# Nanobody edits against a bacterial cytotoxin

The binder covers a largely helical surface of a bacterial cytotoxin, where leucines and a phenylalanine lie among lysines and acidic side chains. The binder is a nanobody, numbered sequentially along its chain. All structures and binding outcomes here are computational estimates, and none has been measured.

Target sequence: MHIPDNLTKKLKNKKKLSAPIKEKFLWCLDLLTKNPQHPSLRNKTIKGTMNTWEFSINKNYRCIYRKEKEEIYILAIVKHEDAF

Starting binder: QVQLVESGGGLVQAGGSLRLSCAASGFTSSIKAMAWFRRAPGKEREFVAAITGIFDLTYYADSVKGRFTISRDHAKNTVSLQMNSLRPEDTAVYYCAASRSYSVPDRGPSAFDYWGQGTRVTVSA

A model of the two together, with the target as the first chain:
Amino acid sequence: MHIPDNLTKKLKNKKKLSAPIKEKFLWCLDLLTKNPQHPSLRNKTIKGTMNTWEFSINKNYRCIYRKEKEEIYILAIVKHEDAF
Amino acid sequence: QVQLVESGGGLVQAGGSLRLSCAASGFTSSIKAMAWFRRAPGKEREFVAAITGIFDLTYYADSVKGRFTISRDHAKNTVSLQMNSLRPEDTAVYYCAASRSYSVPDRGPSAFDYWGQGTRVTVSA
């Protein structure tokens, strides 16, 4: 399972993410690659989409990503209120 | 399948500066975090600094904070350590390390998968 390096520019430009949120996101990425079914992630598909998934970073944030075989494409980090 | 090669070590007087560099080659897409460790004579390896791959979050040992700066060039797969205001107690062999994980919570050597051979830094009084 791989995360393309070119996504780092998009994520680095998020001005409102605090360091603790960034660290938790990195922990979640490691967990996703090792155990995608871990309860803390609440990893699930997004209704009405093909290959689009989400996992929870914390109570306030989640990550939207696309999964193709062994590759993960990070699409967005959003607040829970904004995800729908 | 990842090779790390350090450079930039040498002899410097106290108060001086050195810049260490570490080049990664091979299967470098697997590298998510990079770090510097050091080993002084008669001591165990100790953590110096680390940088993560996505946000370039940096971590420093208390003994070097404010004096050393870690940085990474993603395009060249290199990590550098700018060492300023050097002291004799900074004398050590400095090792580059890399992890396949983004998180480096323990700052211990077991968190790192790949290691360089080291570069010697000697700080004279």
């Amino acid at each position: 399972m791989h995360i393309p390096d070119n996504l780092t520019k998009k994520l680095k430009n998020k001005k409102k993410l605090s360091a603790p949120i960034k660290e938790k996101f990195l922990w979640c990425l490691d967990l996703l690659t090792k155990n995608p079914q871990h309860p803390s992630l609440r990893n699930k598909t997004i209704k009405g989409t093909m290959n689009t998934w989400e996992f929870s970073i914390n109570k306030n944030y989640r990550c939207i990503y696309r999964k193709e075989k062994e590759e993960i494409y990070i699409l967005a980090i959003v607040k829970h209120e904004d995800a729908f | 399948q990842v090779q790390l090669v350090e450079s930039g070590g040498g002899l410097v007087q106290a108060g001086g500066s050195l810049r260490l560099s570490c080049a990664a080659s091979g299967f470098t897409s697997s590298i998510k975090a990079m770090a510097w460790f050091r080993r002084a004579p008669g001591k165990e390896r100790e953590f110096v600094a680390a940088i993560t791959g996505i946000f370039d979050l940096t971590y420093y040992a208390d003994s070097v904070k404010g004096r050393f700066t870690i940085s990474r060039d993603h395009a060249k797969n290199t990590v550098s350590l700018q060492m300023n205001s050097l002291r004799p107690e900074d004398t050590a062999v400095y090792y580059c390390a890399a992890s396949r994980s983004y998180s480096v919570p323990d700052r211990g050597p077991s968190a790192f998968d790949y290691w360089g051979q080291g570069t010697r830094v000697t700080v004279s009084a």

In the starting model, the binder's CDR2 loop sets I54 against target T8 and L11, F55 against L11, K22 and F25, and L57 against K22 and E23. Binder D56 forms a salt bridge with target K12, and Y59 a hydrogen bond with E23. From CDR3, Y102 lies against target I3, L26, L29 and D30, and both Y102 and S103 hydrogen-bond to D30.

Each trial edits the reference, meaning the best design so far, and is compared with it.

## Trial 1: S103→R

S103→R, in CDR3, is predicted to be harmful. Serine hydrogen-bonds to target D30 through its backbone and side chain, whereas the arginine variant cannot be placed reliably on the target. Arginine could in principle pair with aspartate, but it may be too bulky here.

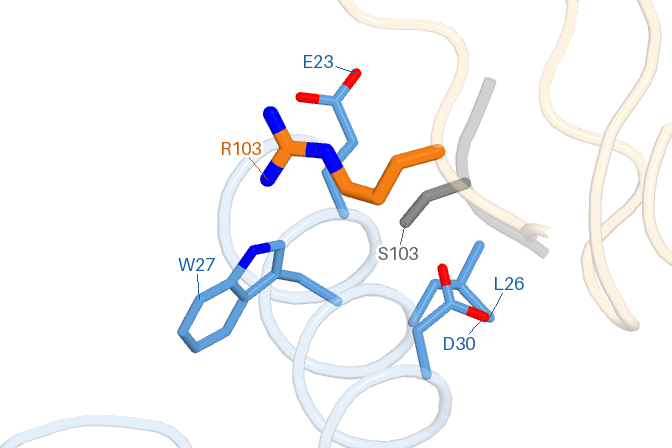
S103→R beside target E23, L26, W27 and D30, with the old side chain gray, the new one orange and target residues blue. Throughout, dashed lines are the polar contacts of just the one model drawn; the description keeps to bonds found in a majority of the models.

## Trial 2: S101→H

S101→H, also in CDR3, is predicted to be harmless but brings no gain. Serine only grazes target D30 and K34, while histidine rests against K34. That contact alone seems to add little, and the starting design remains the reference.

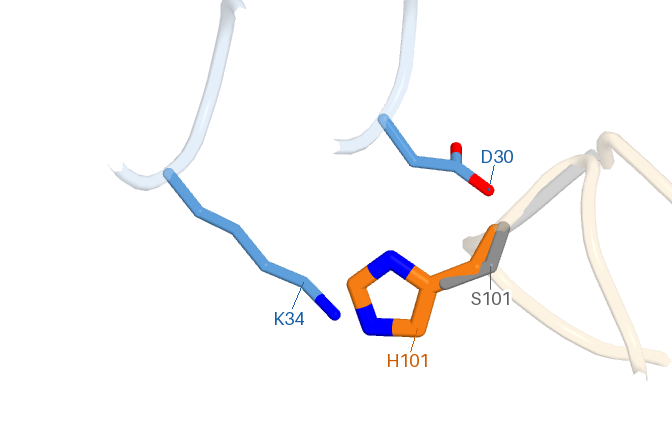
S101→H with target D30 and K34.

## Trial 3: S101→L

S101→L is predicted to strengthen binding. Leucine settles against target D30 and K34, which serine scarcely reaches. Charged residues have hydrocarbon segments behind their tips, and a nonpolar side chain probably benefits from covering them. The edit is carried forward into the reference.

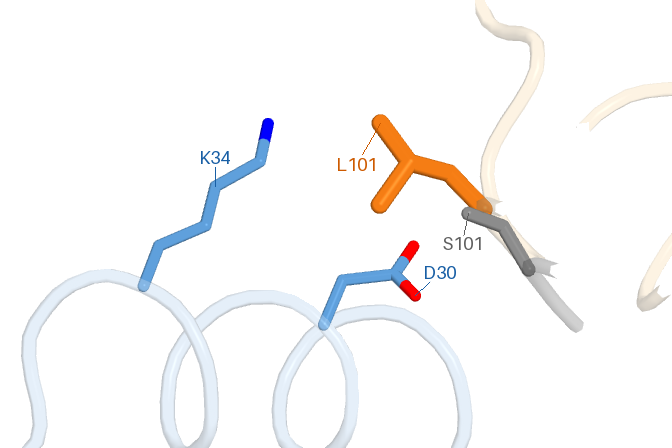
S101→L with target D30 and K34.

## Trial 4: P105→S

With P105→S in CDR3, the prediction is essentially unchanged. Neither residue keeps a contact with the target. The salt bridge from binder D56 to target K12 disappears without evident cost, suggesting that it contributes little. Proline stays.

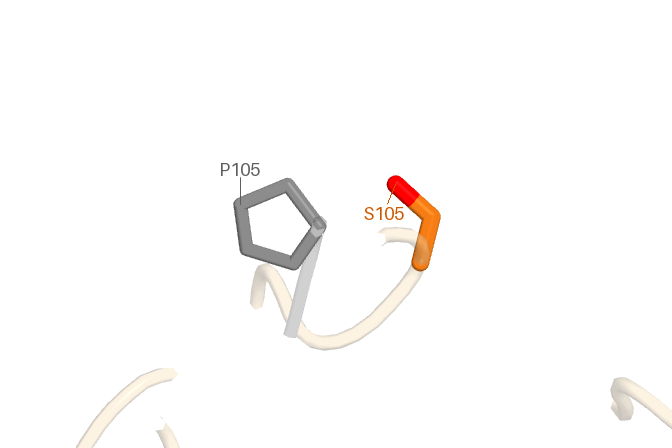
P105→S, with no target residue near enough to draw.

## Trial 5: L101→I

L101→I is predicted to be tolerated, without improving on the reference. Isoleucine keeps leucine's contact with target D30 and gives up the one with K34. Either aliphatic shape appears adequate, and leucine is retained.

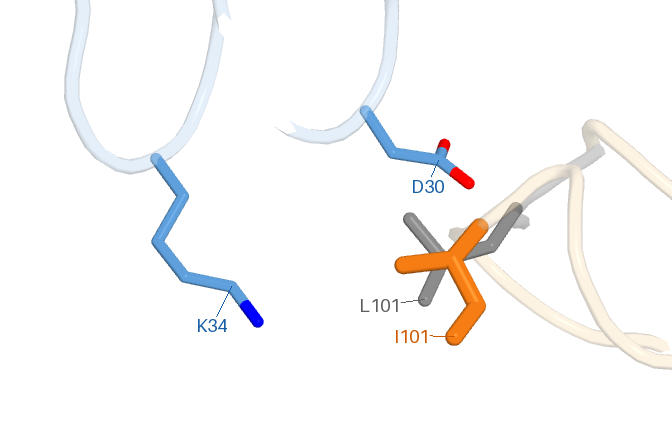
L101→I beside target D30 and K34.

## Trial 6: G53→E

G53→E, in CDR2, comes out far ahead in the prediction. Direct contacts do not explain this: glycine only brushes target L26, and glutamate has no lasting partner on the target. Replacing a flexible glycine may favor a different loop shape, but that is an inference.

E53 joins L101 in the reference. In this model, binder I54 lies against target I3 and L26, F55 and S103 also meet L26, and Y102 reaches M1.

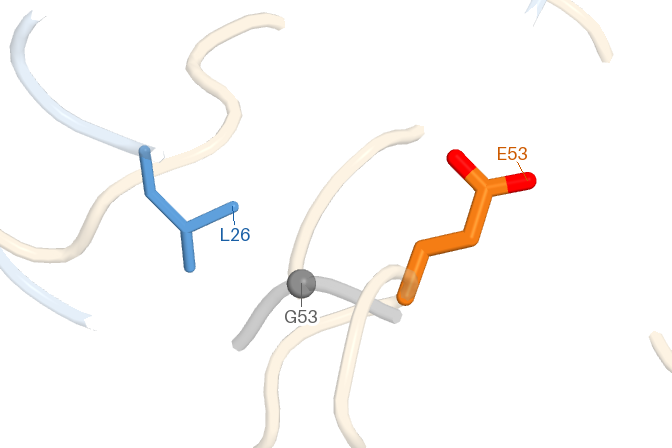
G53→E near target L26.

## Trial 7: Y102→I

The modelled interaction gets weaker with Y102→I in CDR3. Tyrosine spans target M1, L26 and L29. Isoleucine keeps L26, L29 and the backbone hydrogen bond to D30, and also leans on D30, but misses M1. Binder I54 meanwhile trades target I3 for T8. Being nonpolar seems insufficient without the reach of the aromatic ring.

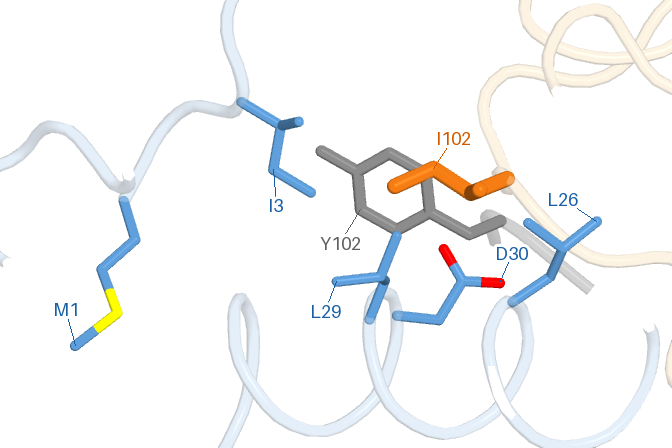
Y102→I among target M1, I3, L26, L29 and D30.

## Trial 8: Y102→E

Y102→E is predicted to weaken binding. Glutamate touches target L26, L29 and D30 and preserves the backbone hydrogen bond, but the M1 contact goes, as does that between binder I54 and target I3. Losing the ring probably matters again, and a carboxylate is a poor match for leucines and an aspartate.

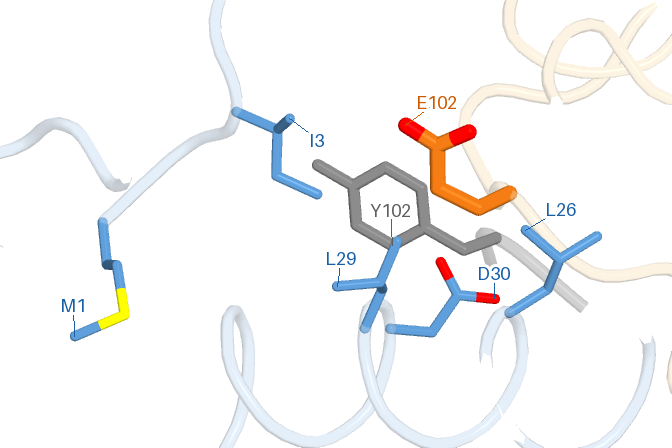
Y102→E among target M1, I3, L26, L29 and D30.

## Trial 9: L57→K

L57→K, in CDR2, is predicted to be very damaging. Leucine lies along target K22 and E23, whereas lysine forms a salt bridge with E23 and leaves K22. Binder I54 also shifts from target I3 to T8, and binder Y102 loses target M1. The new charge pair apparently cannot repay the lost packing, and repulsion from K22 may add to the cost.

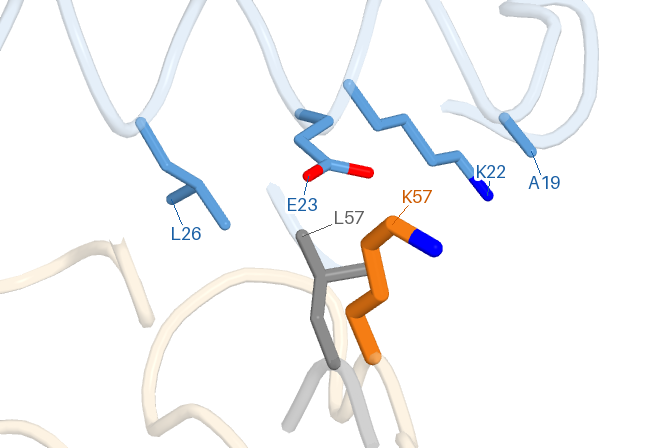
L57→K with target A19, K22, E23 and L26.

## Trial 10: D106→N

D106→N comes out level with the reference in the prediction and is not kept. This CDR3 position makes no consistent target contact with or without its charge. Binder I54 loses target I3 here too, so that loss alone is unlikely to explain the earlier setbacks.

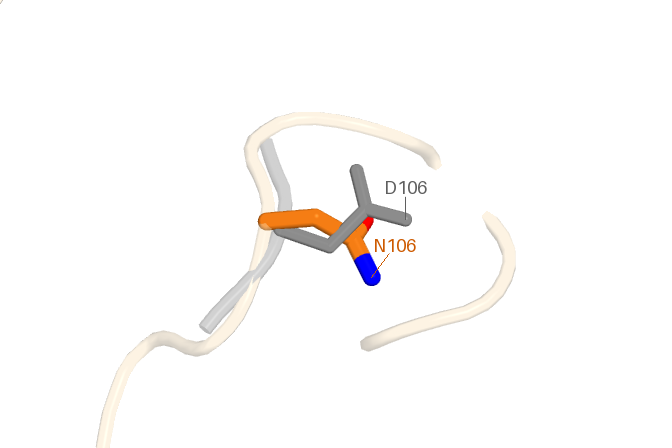
D106→N, with no target residue within drawing range.

## Trial 11: I31→N

I31→N, in CDR1, is predicted to be harmless, and the reference stands. Neither side chain engages the target steadily. Binder I54 loses target I3 and binder Y102 loses target M1, which suggests that tyrosine's value goes beyond touching M1.

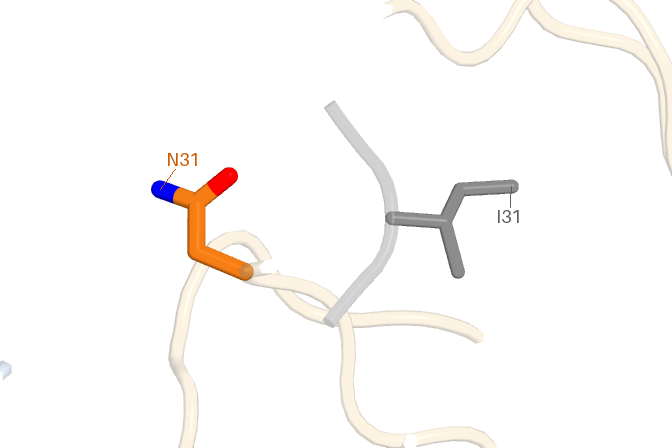
I31→N, with the old binder overlaid on the new pose and no target residue close enough to show.

## Trial 12: L57→G

L57→G falls far behind in the prediction. Glycine removes the side chain that covers target K22 and E23, and no dependable bound arrangement emerges. Lost packing and a looser loop are both plausible causes, though there are no new contacts to inspect.

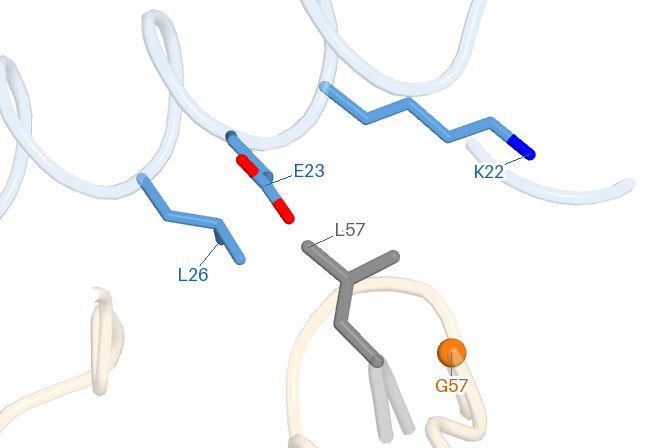
L57→G with target K22, E23 and L26.

## Trial 13: Y102→K

Y102→K is predicted to weaken binding greatly. Lysine merely skims target D30, giving up tyrosine's contacts with M1, L26 and L29 and its backbone hydrogen bond. Binder L101 also comes away from D30. A new salt bridge from binder K32 to target D30 and a contact from binder V104 to target L26 do not compensate. A flexible, charged chain seems unable to hold this nonpolar patch, so tyrosine stays.

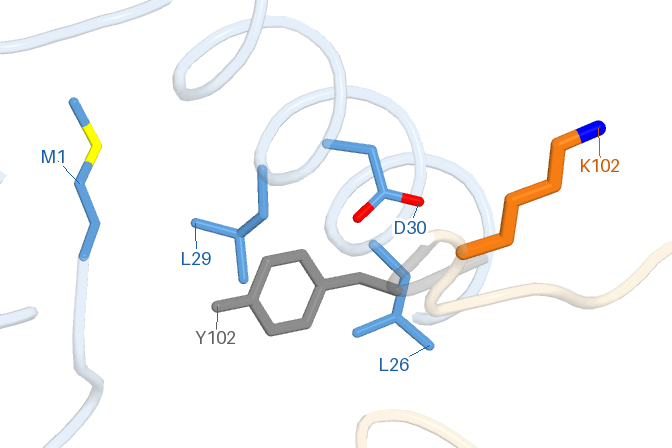
Y102→K beside target M1, L26, L29 and D30.

## Trial 14: F55→L

F55→L, in CDR2, is predicted to be tolerated, with no advantage. Phenylalanine sits against target K22, F25 and L26, and leucine against L11, K22 and F25. Binder Y59 loses its hydrogen bond to target E23, and binder Y102 its contact with L26, at no clear net cost. An aromatic ring thus appears optional here, although the reference keeps it.

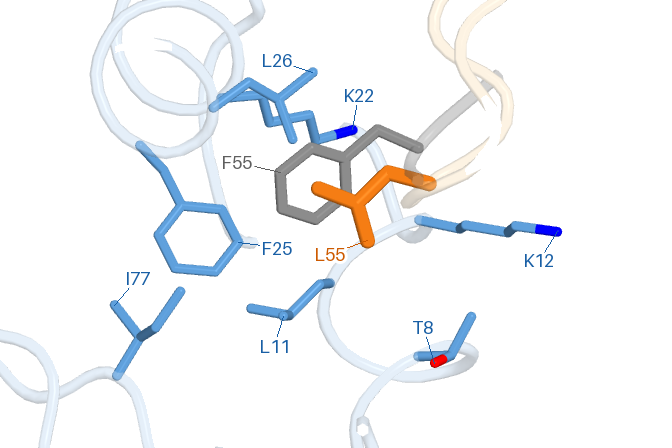
F55→L amid target residues including L11, K22, F25 and L26.

## Trial 15: P105→K

P105→K leaves the modelled interaction about as strong as before. Unlike proline, lysine reaches target E23 and forms a salt bridge. However, binder S103 loses its side-chain hydrogen bond to target D30, binder Y102 loses M1, and binder I54 exchanges I3 for L7. Gains and losses may cancel, and the edit is not adopted.

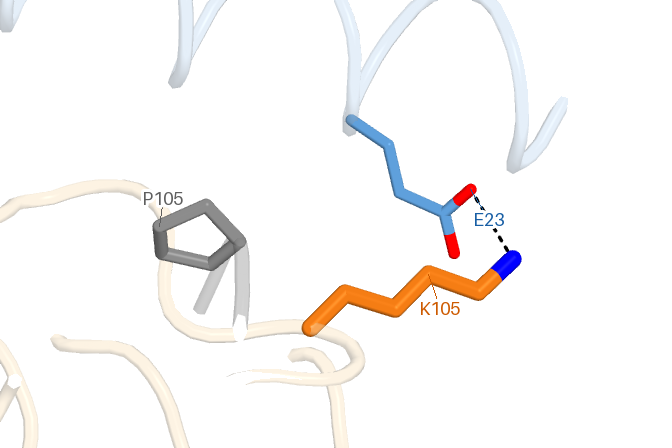
P105→K near target E23, with the old binder overlaid on the new pose.

## Trial 16: S103→F

S103→F is predicted to be damaging. Serine touches target L26 and offers its hydroxyl to D30. Phenylalanine spreads over target E23, L26 and W27, but bonds to D30 only through the backbone. Binder I54 loses target I3, and binder E53 comes near the like charge of target D5. The larger ring may force a less favorable fit despite touching more surface.

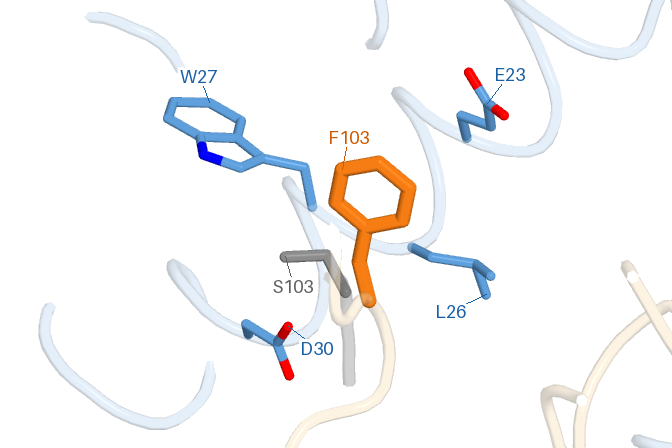
S103→F with target E23, L26, W27 and D30.

## Trial 17: L57→I

L57→I is predicted to be harmless, though not helpful enough to keep. Isoleucine preserves the contacts with target K22 and E23 and adds L26. Set beside lysine and glycine, this suggests that the position needs nonpolar bulk and is forgiving about where the chain branches.

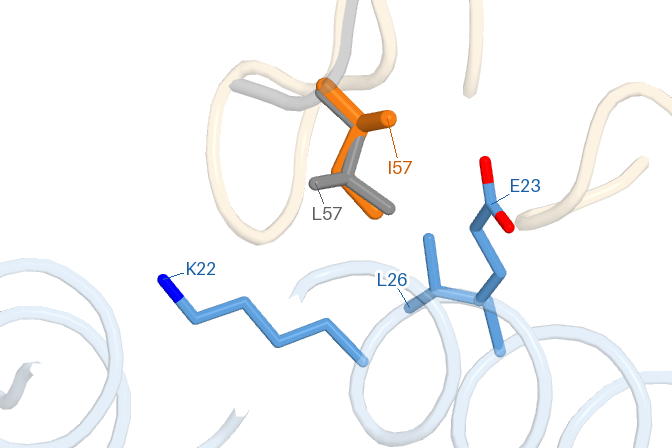
L57→I with target K22, E23 and L26.

## Trial 18: S103→T

S103→T comes out behind in the prediction. Threonine retains serine's hydrogen bonds to target D30 and its contact with L26, and adds W27. Yet binder Y59 no longer rests against target E23, and binder E53 again approaches target D5. Since the hydroxyl survives, size is the likelier problem, an inference that also fits arginine and phenylalanine.

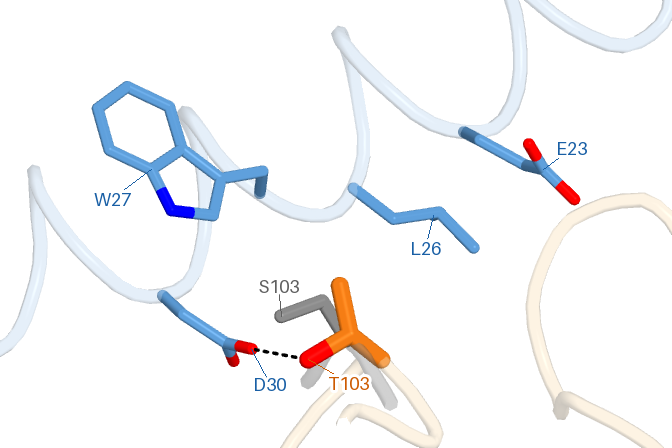
S103→T with target E23, L26, W27 and D30.

## Trial 19: F55→Q

With F55→Q, the modelled interaction gets much weaker. Glutamine still meets target K22 and F25 but loses L26, and binder Y59 loses its hydrogen bond to target E23. The tolerated leucine shares these losses, so polarity is the more probable cause: an amide is costly to remove from water when its new surroundings are mostly hydrocarbon.

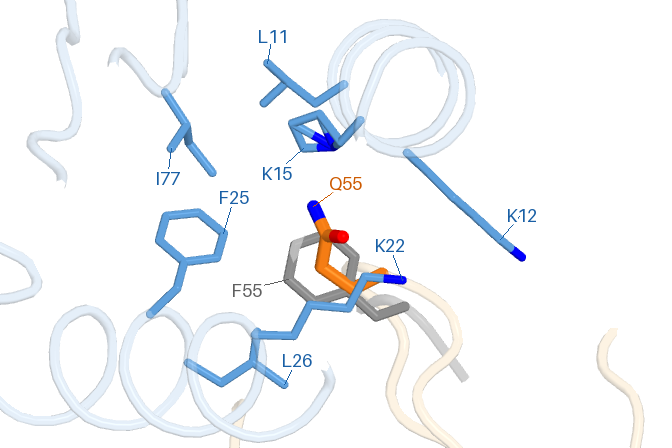
F55→Q amid target residues including L11, K22, F25 and L26.

## The final design: G53→E + S101→L

The best design overall carries G53→E + S101→L. It comes out far ahead of the start in the prediction, with moderate confidence in its modelled interface.

Final binder: QVQLVESGGGLVQAGGSLRLSCAASGFTSSIKAMAWFRRAPGKEREFVAAITEIFDLTYYADSVKGRFTISRDHAKNTVSLQMNSLRPEDTAVYYCAASRLYSVPDRGPSAFDYWGQGTRVTVSA

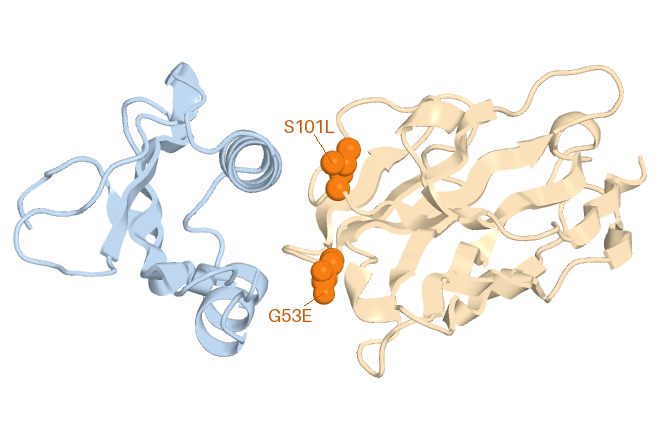
The whole final complex, with the target pale blue, the binder pale orange and the side chains from G53→E + S101→L as orange spheres.

## What this target wants from a binder

The predictions favor nonpolar cover along the target helix from K22 to D30, centered on L26, with hydrogen bonds to E23 and D30 on either side. Binder positions 55, 57, 102 and 103 appear to carry the interface.

In CDR2, the models favor phenylalanine or leucine at 55 and leucine or isoleucine at 57. They strongly prefer glutamate to glycine at 53, for reasons the direct contacts leave open. In CDR3, they favor leucine or isoleucine at 101, tyrosine at 102 and a small serine at 103. Positions 31, 105 and 106 accept the edits tried without benefit.

The predictions argue against glutamine at 55, lysine or glycine at 57, trading the ring at 102 for an aliphatic or charged chain, and extra bulk at 103. Although the target surface is rich in charges, they do not favor gaining a salt bridge at the expense of close nonpolar packing.